Side-chain substitutions in an antibody Fv designed against Tctex-type 1

The target was dynein light chain Tctex-type 1 from Spirurina: MMSDTYPVENSASHLVPLSQEVQTISKEALDNIIGNSPYWHVTTNQWSQQAVETITTNLVKLNKPYKYIVTCVIMQTNTGAGLSVSSTCYWDKATDLSFTVRWENKAVVTIVNVFAVAI

The starting Fv, numbered sequentially along each chain, was: VH: EVQLVESGGGLVQPGGSLRLSCAASGFSFNLYIMSWVRQAPGKGLEWVSLIWVGGTAYYADSVKGRFIISRDNSKNTLYLQMNSLRAEDTAVYYCARINKKRNSLVWGQGTTVTVSS VL: DIQLTQSPSFLSASVGDRVTITCRASQGIDDYLAWYQQKPGKAPKLLIYGASNLHSGVPSRFSGSGSGTEFKLTISSLQPEDFATYYCQQGYDQTRWTFGQGTRLEIK

Structure prediction before any mutation:
């Protein structure tokens, strides 16, 4: 099946899978928002809020025919707690997608979930 | 590649107002925390303000209540509205992009603000 | 606020000398310290990040050390082009970044 991706990049670019774009966008956002920061309780809500807003904004710029749902979970690494995150959805398996991106620094582990629901 | 070009500096009287702009290019502006840093003539560097991607801002005590940092991500532009200016606000004002992986700054060229009668 | 105090504020040295500039923080900041060089009329230039990591393109005669509250910038063999003012900067506080007052280095 030929991909029904947006034509916005058809003249000068190669098609990039949405999974790769989600990973790139998410990791770049987290690198720039959290980066190599210590855990800082005052700003942790800022981190997650900025991350979901930034990732969503950059996904929308791809001009692909999706609605996006983006979640971000941040957990401090030095608490001794484990982290398990799962997600699922009940929609059109043929066209709708979900992605999980794990990112970490020495202070935190961050999990981003992106759900792309076809329009 | 990365360019930060400040503008809007000039001469202003005490108590006056001035708005600085910083045009950003060569990077995805909407991904980065941005900052203003100033340097009075013959003096050291002083952090002024920073603004997160979504608009949450923090200020040095010396400017809190008088200066307003803002950003327009659609125009790749950072702003500093400076009100109730004082002689001690005289400085070169640098636009800066925060590198959170290194906890360091990428600097613009600077624009000069002079507050005098 | 985290205050950074540099010493000395002024230093005069000869080409070939080993010089050390100290930055002390008012509280522990782990290794979240950067060093900048600034020449007259120019924007600051990053030398060291994360207390000890040399920025690309910076000569190996520059080195950084320390953690917690005391940090040092060392120039192992001073060159004529190293006359400048040097600043430390903390990035530990995620809401307020601050600089040391600067150290002016003159070459004899």
């Amino acid at each position: 099946m030929m991909s029904d991706t947006y034509p916005v990049e058809n003249s000068a670019s190669h098609l990039v899978p949405l999974s790769q774009e989600v990973q790139t966008i998410s990791k770049e956002a987290l690198d720039n928002i959290i980066g190599n920061s210590p855990y800082w309780h005052v700003t942790t809500n800022q981190w997650s809020q900025q991350a979901v807003e930034t990732i969503t904004t950059n996904l929308v710029k791809l001009n692909k025919p999706y609605k996006y749902i983006v979640t971000c979970v941040i957990m401090q690494t030095n608490t001794g707690a484990g982290l398990s995150v799962s997600s699922t959805c009940y929609w059109d398996k043929a066209t709708d997608l979900s992605f999980t991106v794990r990112w970490e620094n020495k202070a935190v582990v961050t999990i981003v979930n992106v759900f792309a629901v076809a329009i | 590649e990365v360019q930060l070009v400040e503008s809007g500096g000039g001469l202003v009287q005490p108590g006056g107002s001035l708005r600085l702009s910083c045009a950003a290019s060569g990077f995805s502006f909407n991904l980065y925390i941005m900052s203003w840093v100033r340097q009075a003539p013959g003096k050291g560097l002083e952090w002024v303000s920073l603004i997160w991607v979504g608009g949450t801002a923090y200020y040095a005590d010396s400017v809190k209540g008088r200066f307003i940092i803002s950003r327009d991500n659609s125009k790749n532009t950072l702003y500093l509205q400076m009100n109730s200016l004082r002689a001690e606000d005289t400085a070169v004002y640098y636009c800066a992009r925060i590198n959170k992986k290194r906890n360091s700054l990428v600097w613009g060229q600077g624009t000069t603000v002079t507050v005098s009668s | 606020d985290i205050q950074l105090t540099q010493s000395p504020s002024f230093l005069s040295a000869s080409v070939g000398d080993r010089v050390t500039i100290t930055c002390r923080a008012s509280q522990g900041i782990d290794d979240y310290l950067a060093w900048y060089q600034q020449k007259p009329g120019k924007a600051p230039k990053l030398l060291i990040y994360g207390a000890s990591n040399l920025h690309s393109g910076v000569p190996s005669r520059f080195s950084g050390s320390g953690s917690g509250t005391e940090f040092k910038l060392t120039i192992s063999s001073l060159q004529p082009e190293d006359f400048a003012t040097y600043y430390c900067q903390q990035g530990y506080d995620q809401t307020r970044w601050t600089f040391g007052q600067g150290t002016r280095l003159e070459i004899k």

Every structure and binding outcome here came from computation, and none was measured.

Binding to the target was first examined for the light-chain Y32S+Y92F mutant, and the prediction was a loss relative to the template, here the starting design. Light-chain Y32 had lain against target loop residues N36, S37 and P38, and light-chain Y92 against P38 and W40. Aromatic rings suit proline and tryptophan surfaces, so shrinking one to serine may have been costly. The mutant could not be placed reliably on the target, leaving its contacts unknown.

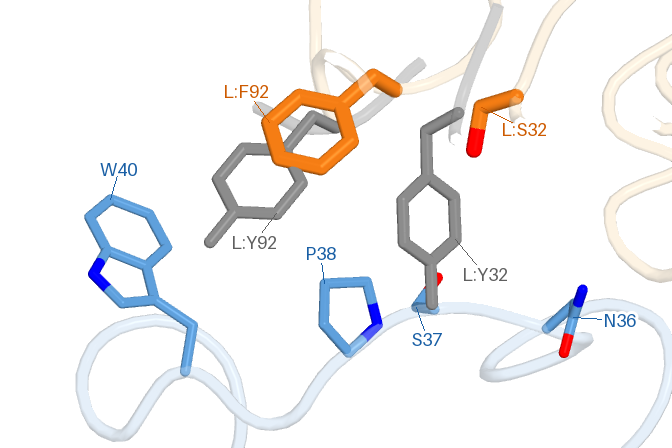
Light-chain Y32S+Y92F is shown with target N36, S37, P38 and W40, with old side chains gray, new ones orange and target residues blue. Each close-up shows one of several predicted models, with close polar atoms joined by dashes; the discussion ignores those that don't recur across predictions.

Once heavy-chain L31Y+G55T was introduced, the Fv became a tighter predicted binder, and this mutant became the template. In CDR-H1, leucine had touched target E28 and N32, whereas tyrosine reached E28, A29, T54 and N58, spanning two helices. Heavy-chain position 55 made no lasting contact before or after, so the ring was the likelier contributor. The gain came although heavy-chain W52 left target T43 and heavy-chain K101 approached the like charge of target K27.

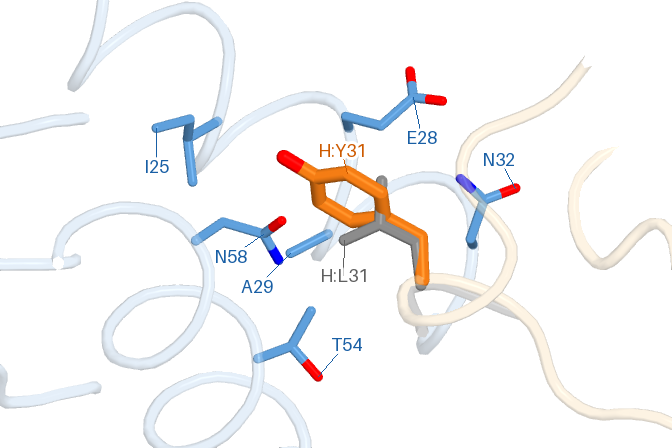
Heavy-chain L31Y is shown with target I25, E28, A29, N32, T54 and N58.

With light-chain D31Y+Q94M in place, predicted binding was far weaker than for the template. Light-chain D31 had only grazed target K106, but Q94 in CDR-L3 had hydrogen-bonded to target S37 and rested against W40. Neither replacement held a contact. Methionine lacks glutamine's amide, and losing that polar link to the loop plausibly contributed.

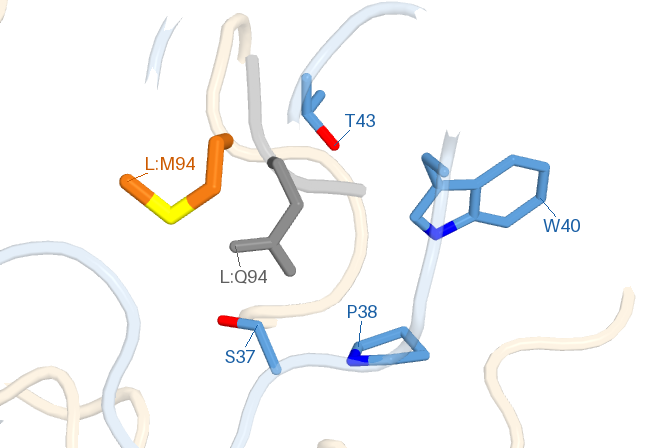
Light-chain Q94M is shown with target S37, P38, W40 and T43.

As for light-chain Y32G+Y92L, the Fv was predicted to bind worse. Glycine gave up the tyrosine's packing along target N36, S37 and P38 and its hydrogen bond to the N36 backbone. Leucine kept target P38 but lost W40. Heavy-chain N103 also lost its bond to N36, while heavy-chain K101 gained one. The smaller residues apparently left the loop too thinly covered.

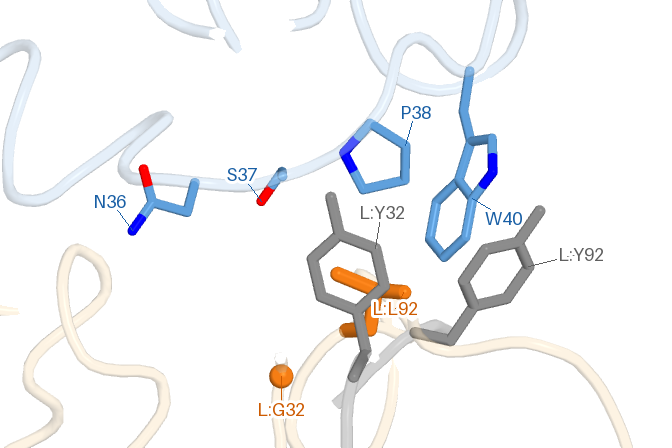
Light-chain Y32G+Y92L is shown with target N36, S37, P38 and W40.

Heavy-chain Y31D + light-chain Y92F gave a predicted loss relative to the template. Aspartate hydrogen-bonded to target N58 but surrendered the ring's packing across the helices, while phenylalanine still met target P38 and W40. A short, charged side chain seemed a poor exchange for a broad aromatic face, though the missing light-chain hydroxyl could also have mattered.

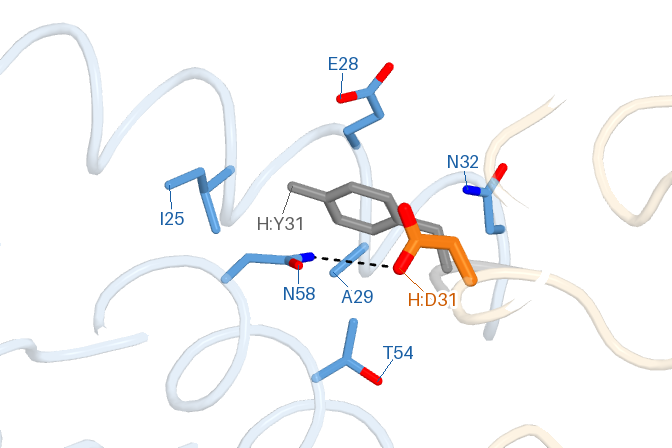
Heavy-chain Y31D is shown with target I25, E28, A29, N32, T54 and N58.

Once heavy-chain Y31G+G54Y was introduced, the Fv became a weaker predicted binder. Glycine at position 31 only brushed target N32 and T54. The new tyrosine in CDR-H2 lay against target E53 and made a backbone hydrogen bond to Q50, and heavy-chain Y32 gained a bond to target N32. These additions apparently could not repay the loss of the ring at 31.

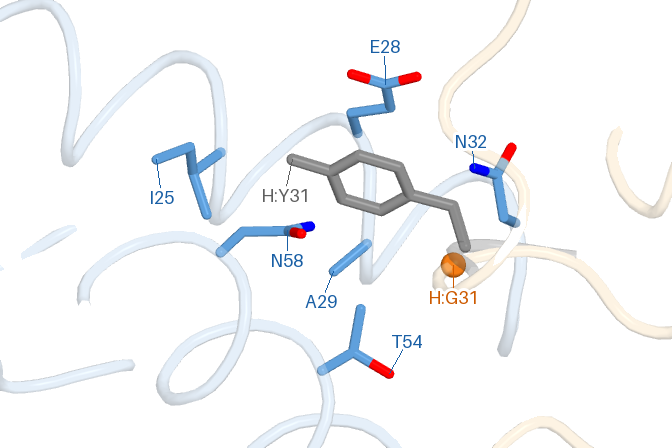
Heavy-chain Y31G is shown with target I25, E28, A29, N32, T54 and N58.

With light-chain D31V+Y92I in place, modelled binding was weaker than for the template. Valine lost the aspartate's marginal contact with target K106, and isoleucine touched target P38 and W40 just as tyrosine had. The contacts offered little explanation, although a branched side chain might fit those rings less well than a flat one.

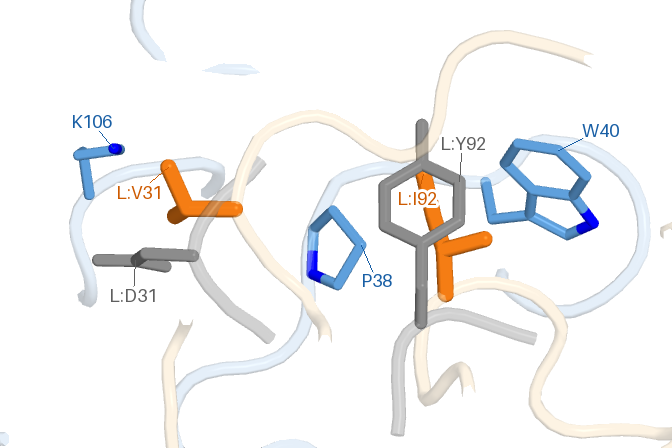
Light-chain D31V+Y92I is shown with target P38, W40 and K106.

As for heavy-chain Y58K + light-chain Y92R, the Fv ended up binding worse in the prediction. Heavy-chain position 58 stayed at the fringe of target Q46. Arginine retained target P38 but not W40, suggesting that a flexible, charged side chain covered this patch poorly. Heavy-chain W52 also lost target W47, and heavy-chain N103 its bond to the N36 backbone.

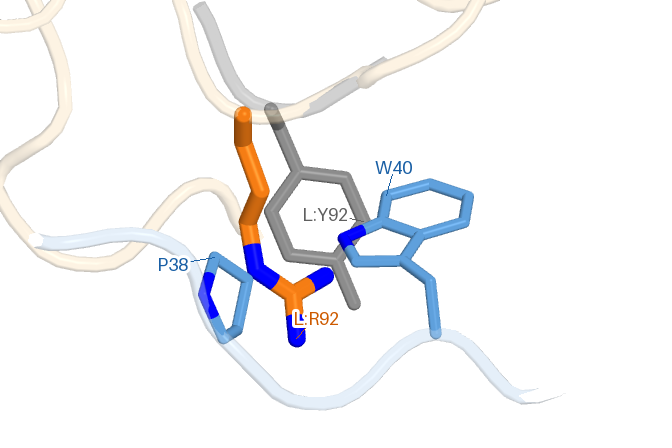
Light-chain Y92R is shown with target P38 and W40.

Binding was next computed for heavy-chain Y31A+V53A, and the result was a loss relative to the template. Alanine at 31 made only glancing contact with target N32, I33 and T54. Alanine at 53 kept the backbone hydrogen bond to target Q50 and packed against that residue. Heavy-chain Y32 gained a bond to target N32 and heavy-chain W52 recovered T43, so the missing ring again seemed the main cost.

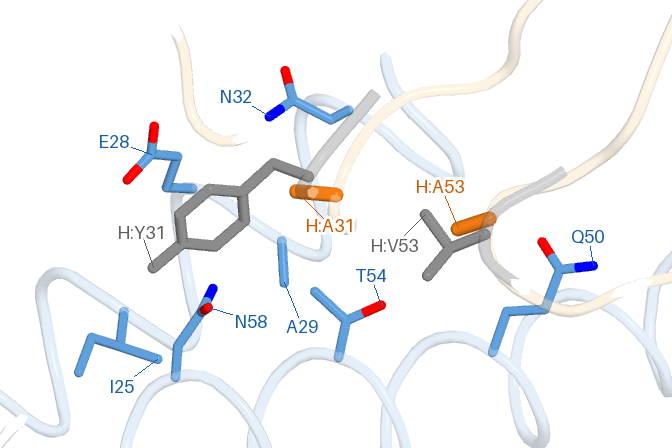
Heavy-chain Y31A+V53A is shown with target I25, E28, A29, N32, Q50, T54 and N58.

Once light-chain Y92F+Q94L was introduced, the Fv was expected to bind more weakly. Phenylalanine preserved the contacts with target P38 and W40. Leucine settled against target S37, T43 and W47, but left W40 and could not hydrogen-bond to S37. Heavy-chain Y58 gained a bond to target Q46. As with methionine, the result was consistent with a preference for a polar group at light-chain 94.

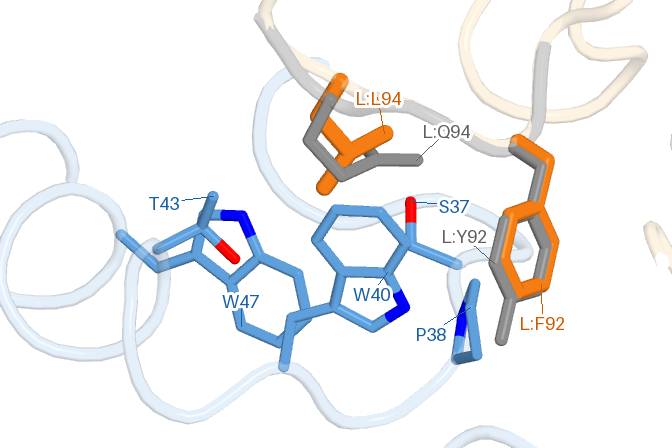
Light-chain Y92F+Q94L is shown with target S37, P38, W40, T43 and W47.

With heavy-chain Y31F+I33H in place, predicted binding was stronger than for the template, and both substitutions were carried forward. Phenylalanine kept the tyrosine's contacts and added the hydrophobic target I25. Isoleucine had scarcely reached target N32, whereas histidine packed against target I33 and hydrogen-bonded to its backbone. Either substitution could have helped. Heavy-chain W52 regained target T43 and light-chain Q94 met W47, while heavy-chain V53 lost its bond to Q50 and light-chain Y92 slipped off P38.

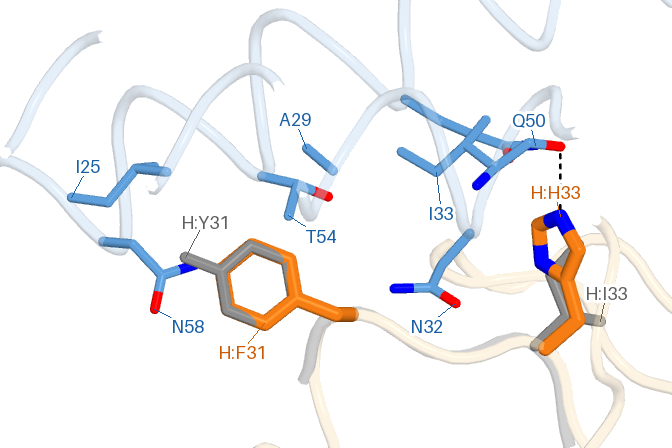
Heavy-chain Y31F+I33H is shown with target I25, A29, N32, I33, Q50, T54 and N58.

As for heavy-chain K101Y + light-chain D93I, the Fv was predicted to bind far worse. K101 in CDR-H3 had formed a salt bridge with target D31, whereas light-chain D93 had only skimmed W40. No dependable arrangement of the complex emerged. Tyrosine cannot supply the positive charge, which made the salt bridge the likelier casualty.

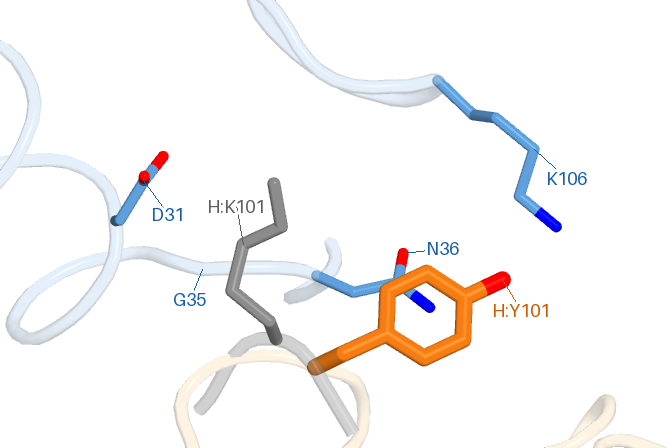
Heavy-chain K101Y, laid onto the template's pose, is shown with target D31, G35, N36 and K106.

For heavy-chain F31W+N103L, the computed result was a large loss relative to the template. F31 had fitted against both target helices, and N103 had hydrogen-bonded to the backbone of target N36. Tryptophan may have been too bulky, and leucine's side chain cannot make such a bond. With the mutant's position on the target uncertain, neither explanation could be checked.

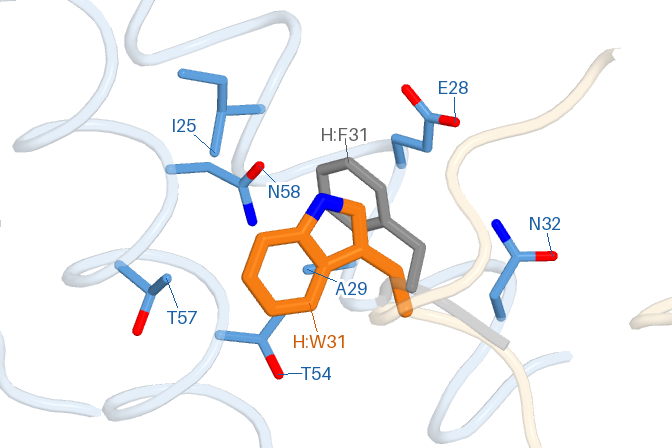
Heavy-chain F31W, laid onto the template's pose, is shown with target I25, E28, A29, N32, T54, T57 and N58.

Once heavy-chain K100Y+N103H was introduced, the Fv became a much weaker predicted binder. K100 had run along target N32, I33 and I34, hydrogen-bonded to S37 and paired backbones with N36. Tyrosine kept only the backbone pairing. Histidine bonded to target N36 and S37, and heavy-chain K101 to N36, but heavy-chain W52 lost W47. Lysine's slender stem and polar tip probably suited this helix-to-loop junction better than a rigid ring.

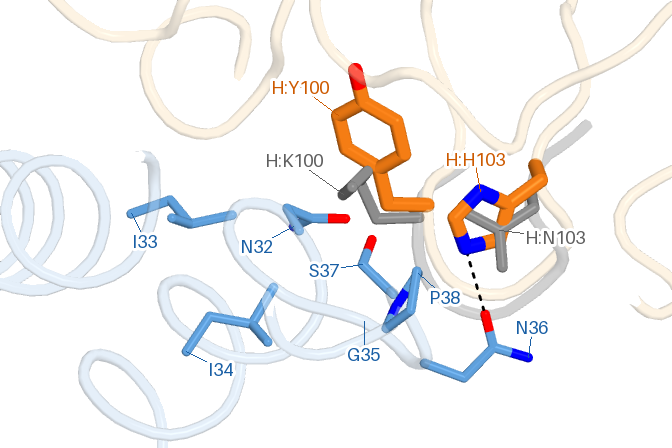
Heavy-chain K100Y+N103H is shown with target N32, I33, I34, G35, N36, S37 and P38.

With heavy-chain N30I+K101R in place, predicted binding was weaker than for the template. Arginine maintained the salt bridge and packing with target D31. Isoleucine lost the asparagine's hydrogen bond to target N58 and sat loosely near T54, N58 and K61, while neighbouring heavy-chain F31 lost target I25. This pointed toward position 30, without clearing the arginine.

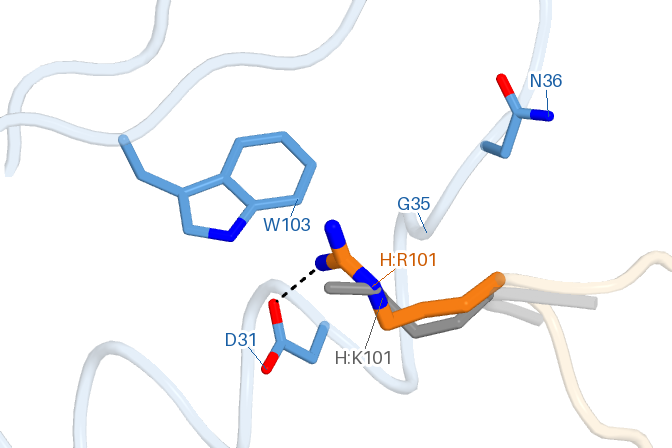
Heavy-chain K101R is shown with target D31, G35, N36 and W103.

As for heavy-chain G54M+R102K, the Fv ended up with better predicted binding and became the template. Glycine had hardly touched target Q50, whereas methionine lay along Q50 and E53 and made a backbone hydrogen bond to Q50. Heavy-chain V53 also packed against Q50 and recovered its own backbone bond there. Heavy-chain position 102 stayed clear of the target, so a closer CDR-H2 fit was the more likely cause.

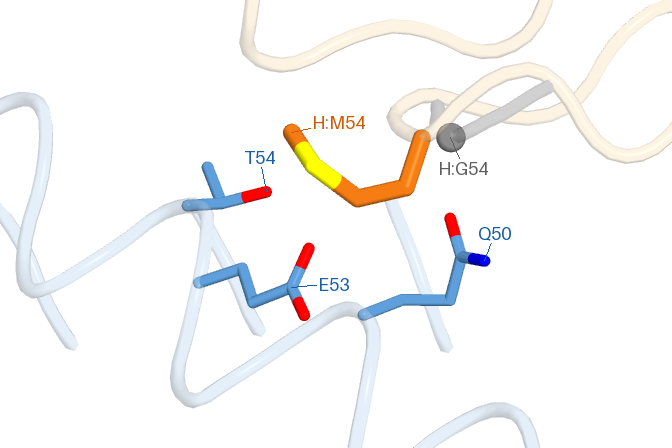
Heavy-chain G54M is shown with target Q50, E53 and T54.

Binding was computed for heavy-chain H33R+T56G, and the result was a large loss relative to the template. Arginine kept the hydrogen bond to the backbone of target I33 but not histidine's packing, and glycine lost a faint contact with Q50. Heavy-chain W52 left target T43, and heavy-chain V53 lost both I33 and its bond to Q50. The longer side chain, the more flexible backbone or both may have unseated CDR-H2.

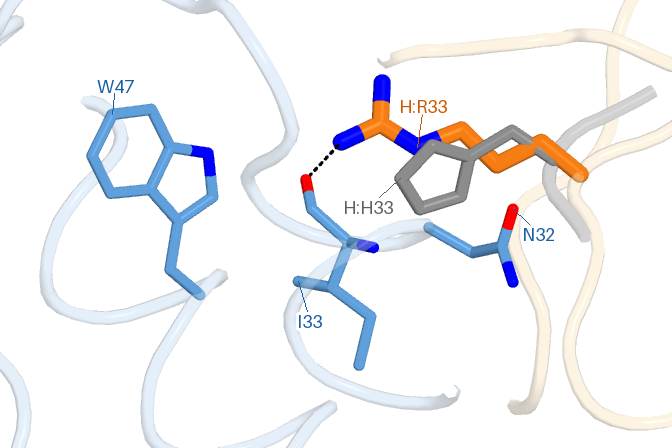
Heavy-chain H33R is shown with target N32, I33 and W47.

The best design overall carried heavy-chain L31F+I33H+G54M+G55T+R102K with an unchanged light chain. Its interface was modelled with confidence, and it was predicted to bind far better than the starting Fv.

Its sequence was: VH: EVQLVESGGGLVQPGGSLRLSCAASGFSFNFYHMSWVRQAPGKGLEWVSLIWVMTTAYYADSVKGRFIISRDNSKNTLYLQMNSLRAEDTAVYYCARINKKKNSLVWGQGTTVTVSS VL: DIQLTQSPSFLSASVGDRVTITCRASQGIDDYLAWYQQKPGKAPKLLIYGASNLHSGVPSRFSGSGSGTEFKLTISSLQPEDFATYYCQQGYDQTRWTFGQGTRLEIK

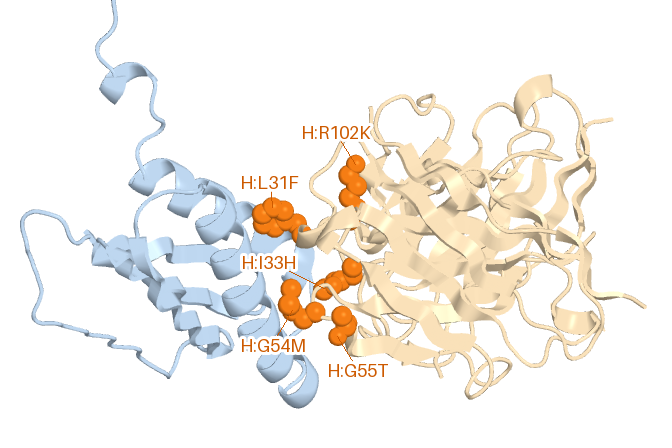
The final complex is shown with the target pale blue, the Fv pale orange and side chains that differ from the start as orange spheres.

Because substitutions always came in pairs, preferences at single positions remained inferences. On the target helices, the predictions favored phenylalanine or tyrosine at heavy-chain 31, covering the patch around target A29 and T54, with the hydrogen-bonding heavy-chain N30 beside N58. They favored a compact polar ring at heavy-chain 33 against target I33. In CDR-H2, W52 lay across target T43, Q46, W47 and Q50, while V53 and the flexible M54 combined packing with backbone bonds to Q50.

Around the target loop, the predictions favored keeping heavy-chain K100 along target N32 to S37, heavy-chain K101 paired with the acidic D31, and heavy-chain N103 bonded to the N36 backbone. They also favored tyrosines at light-chain 32 and 92 over target P38 and W40, and the amide of light-chain Q94 at S37.

The changes to avoid, as predicted, were small residues or tryptophan at heavy-chain 31, arginine at heavy-chain 33, tyrosine in place of heavy-chain K100 or K101, replacement of those light-chain tyrosines, and hydrophobic residues in place of the hydrogen-bonding amides.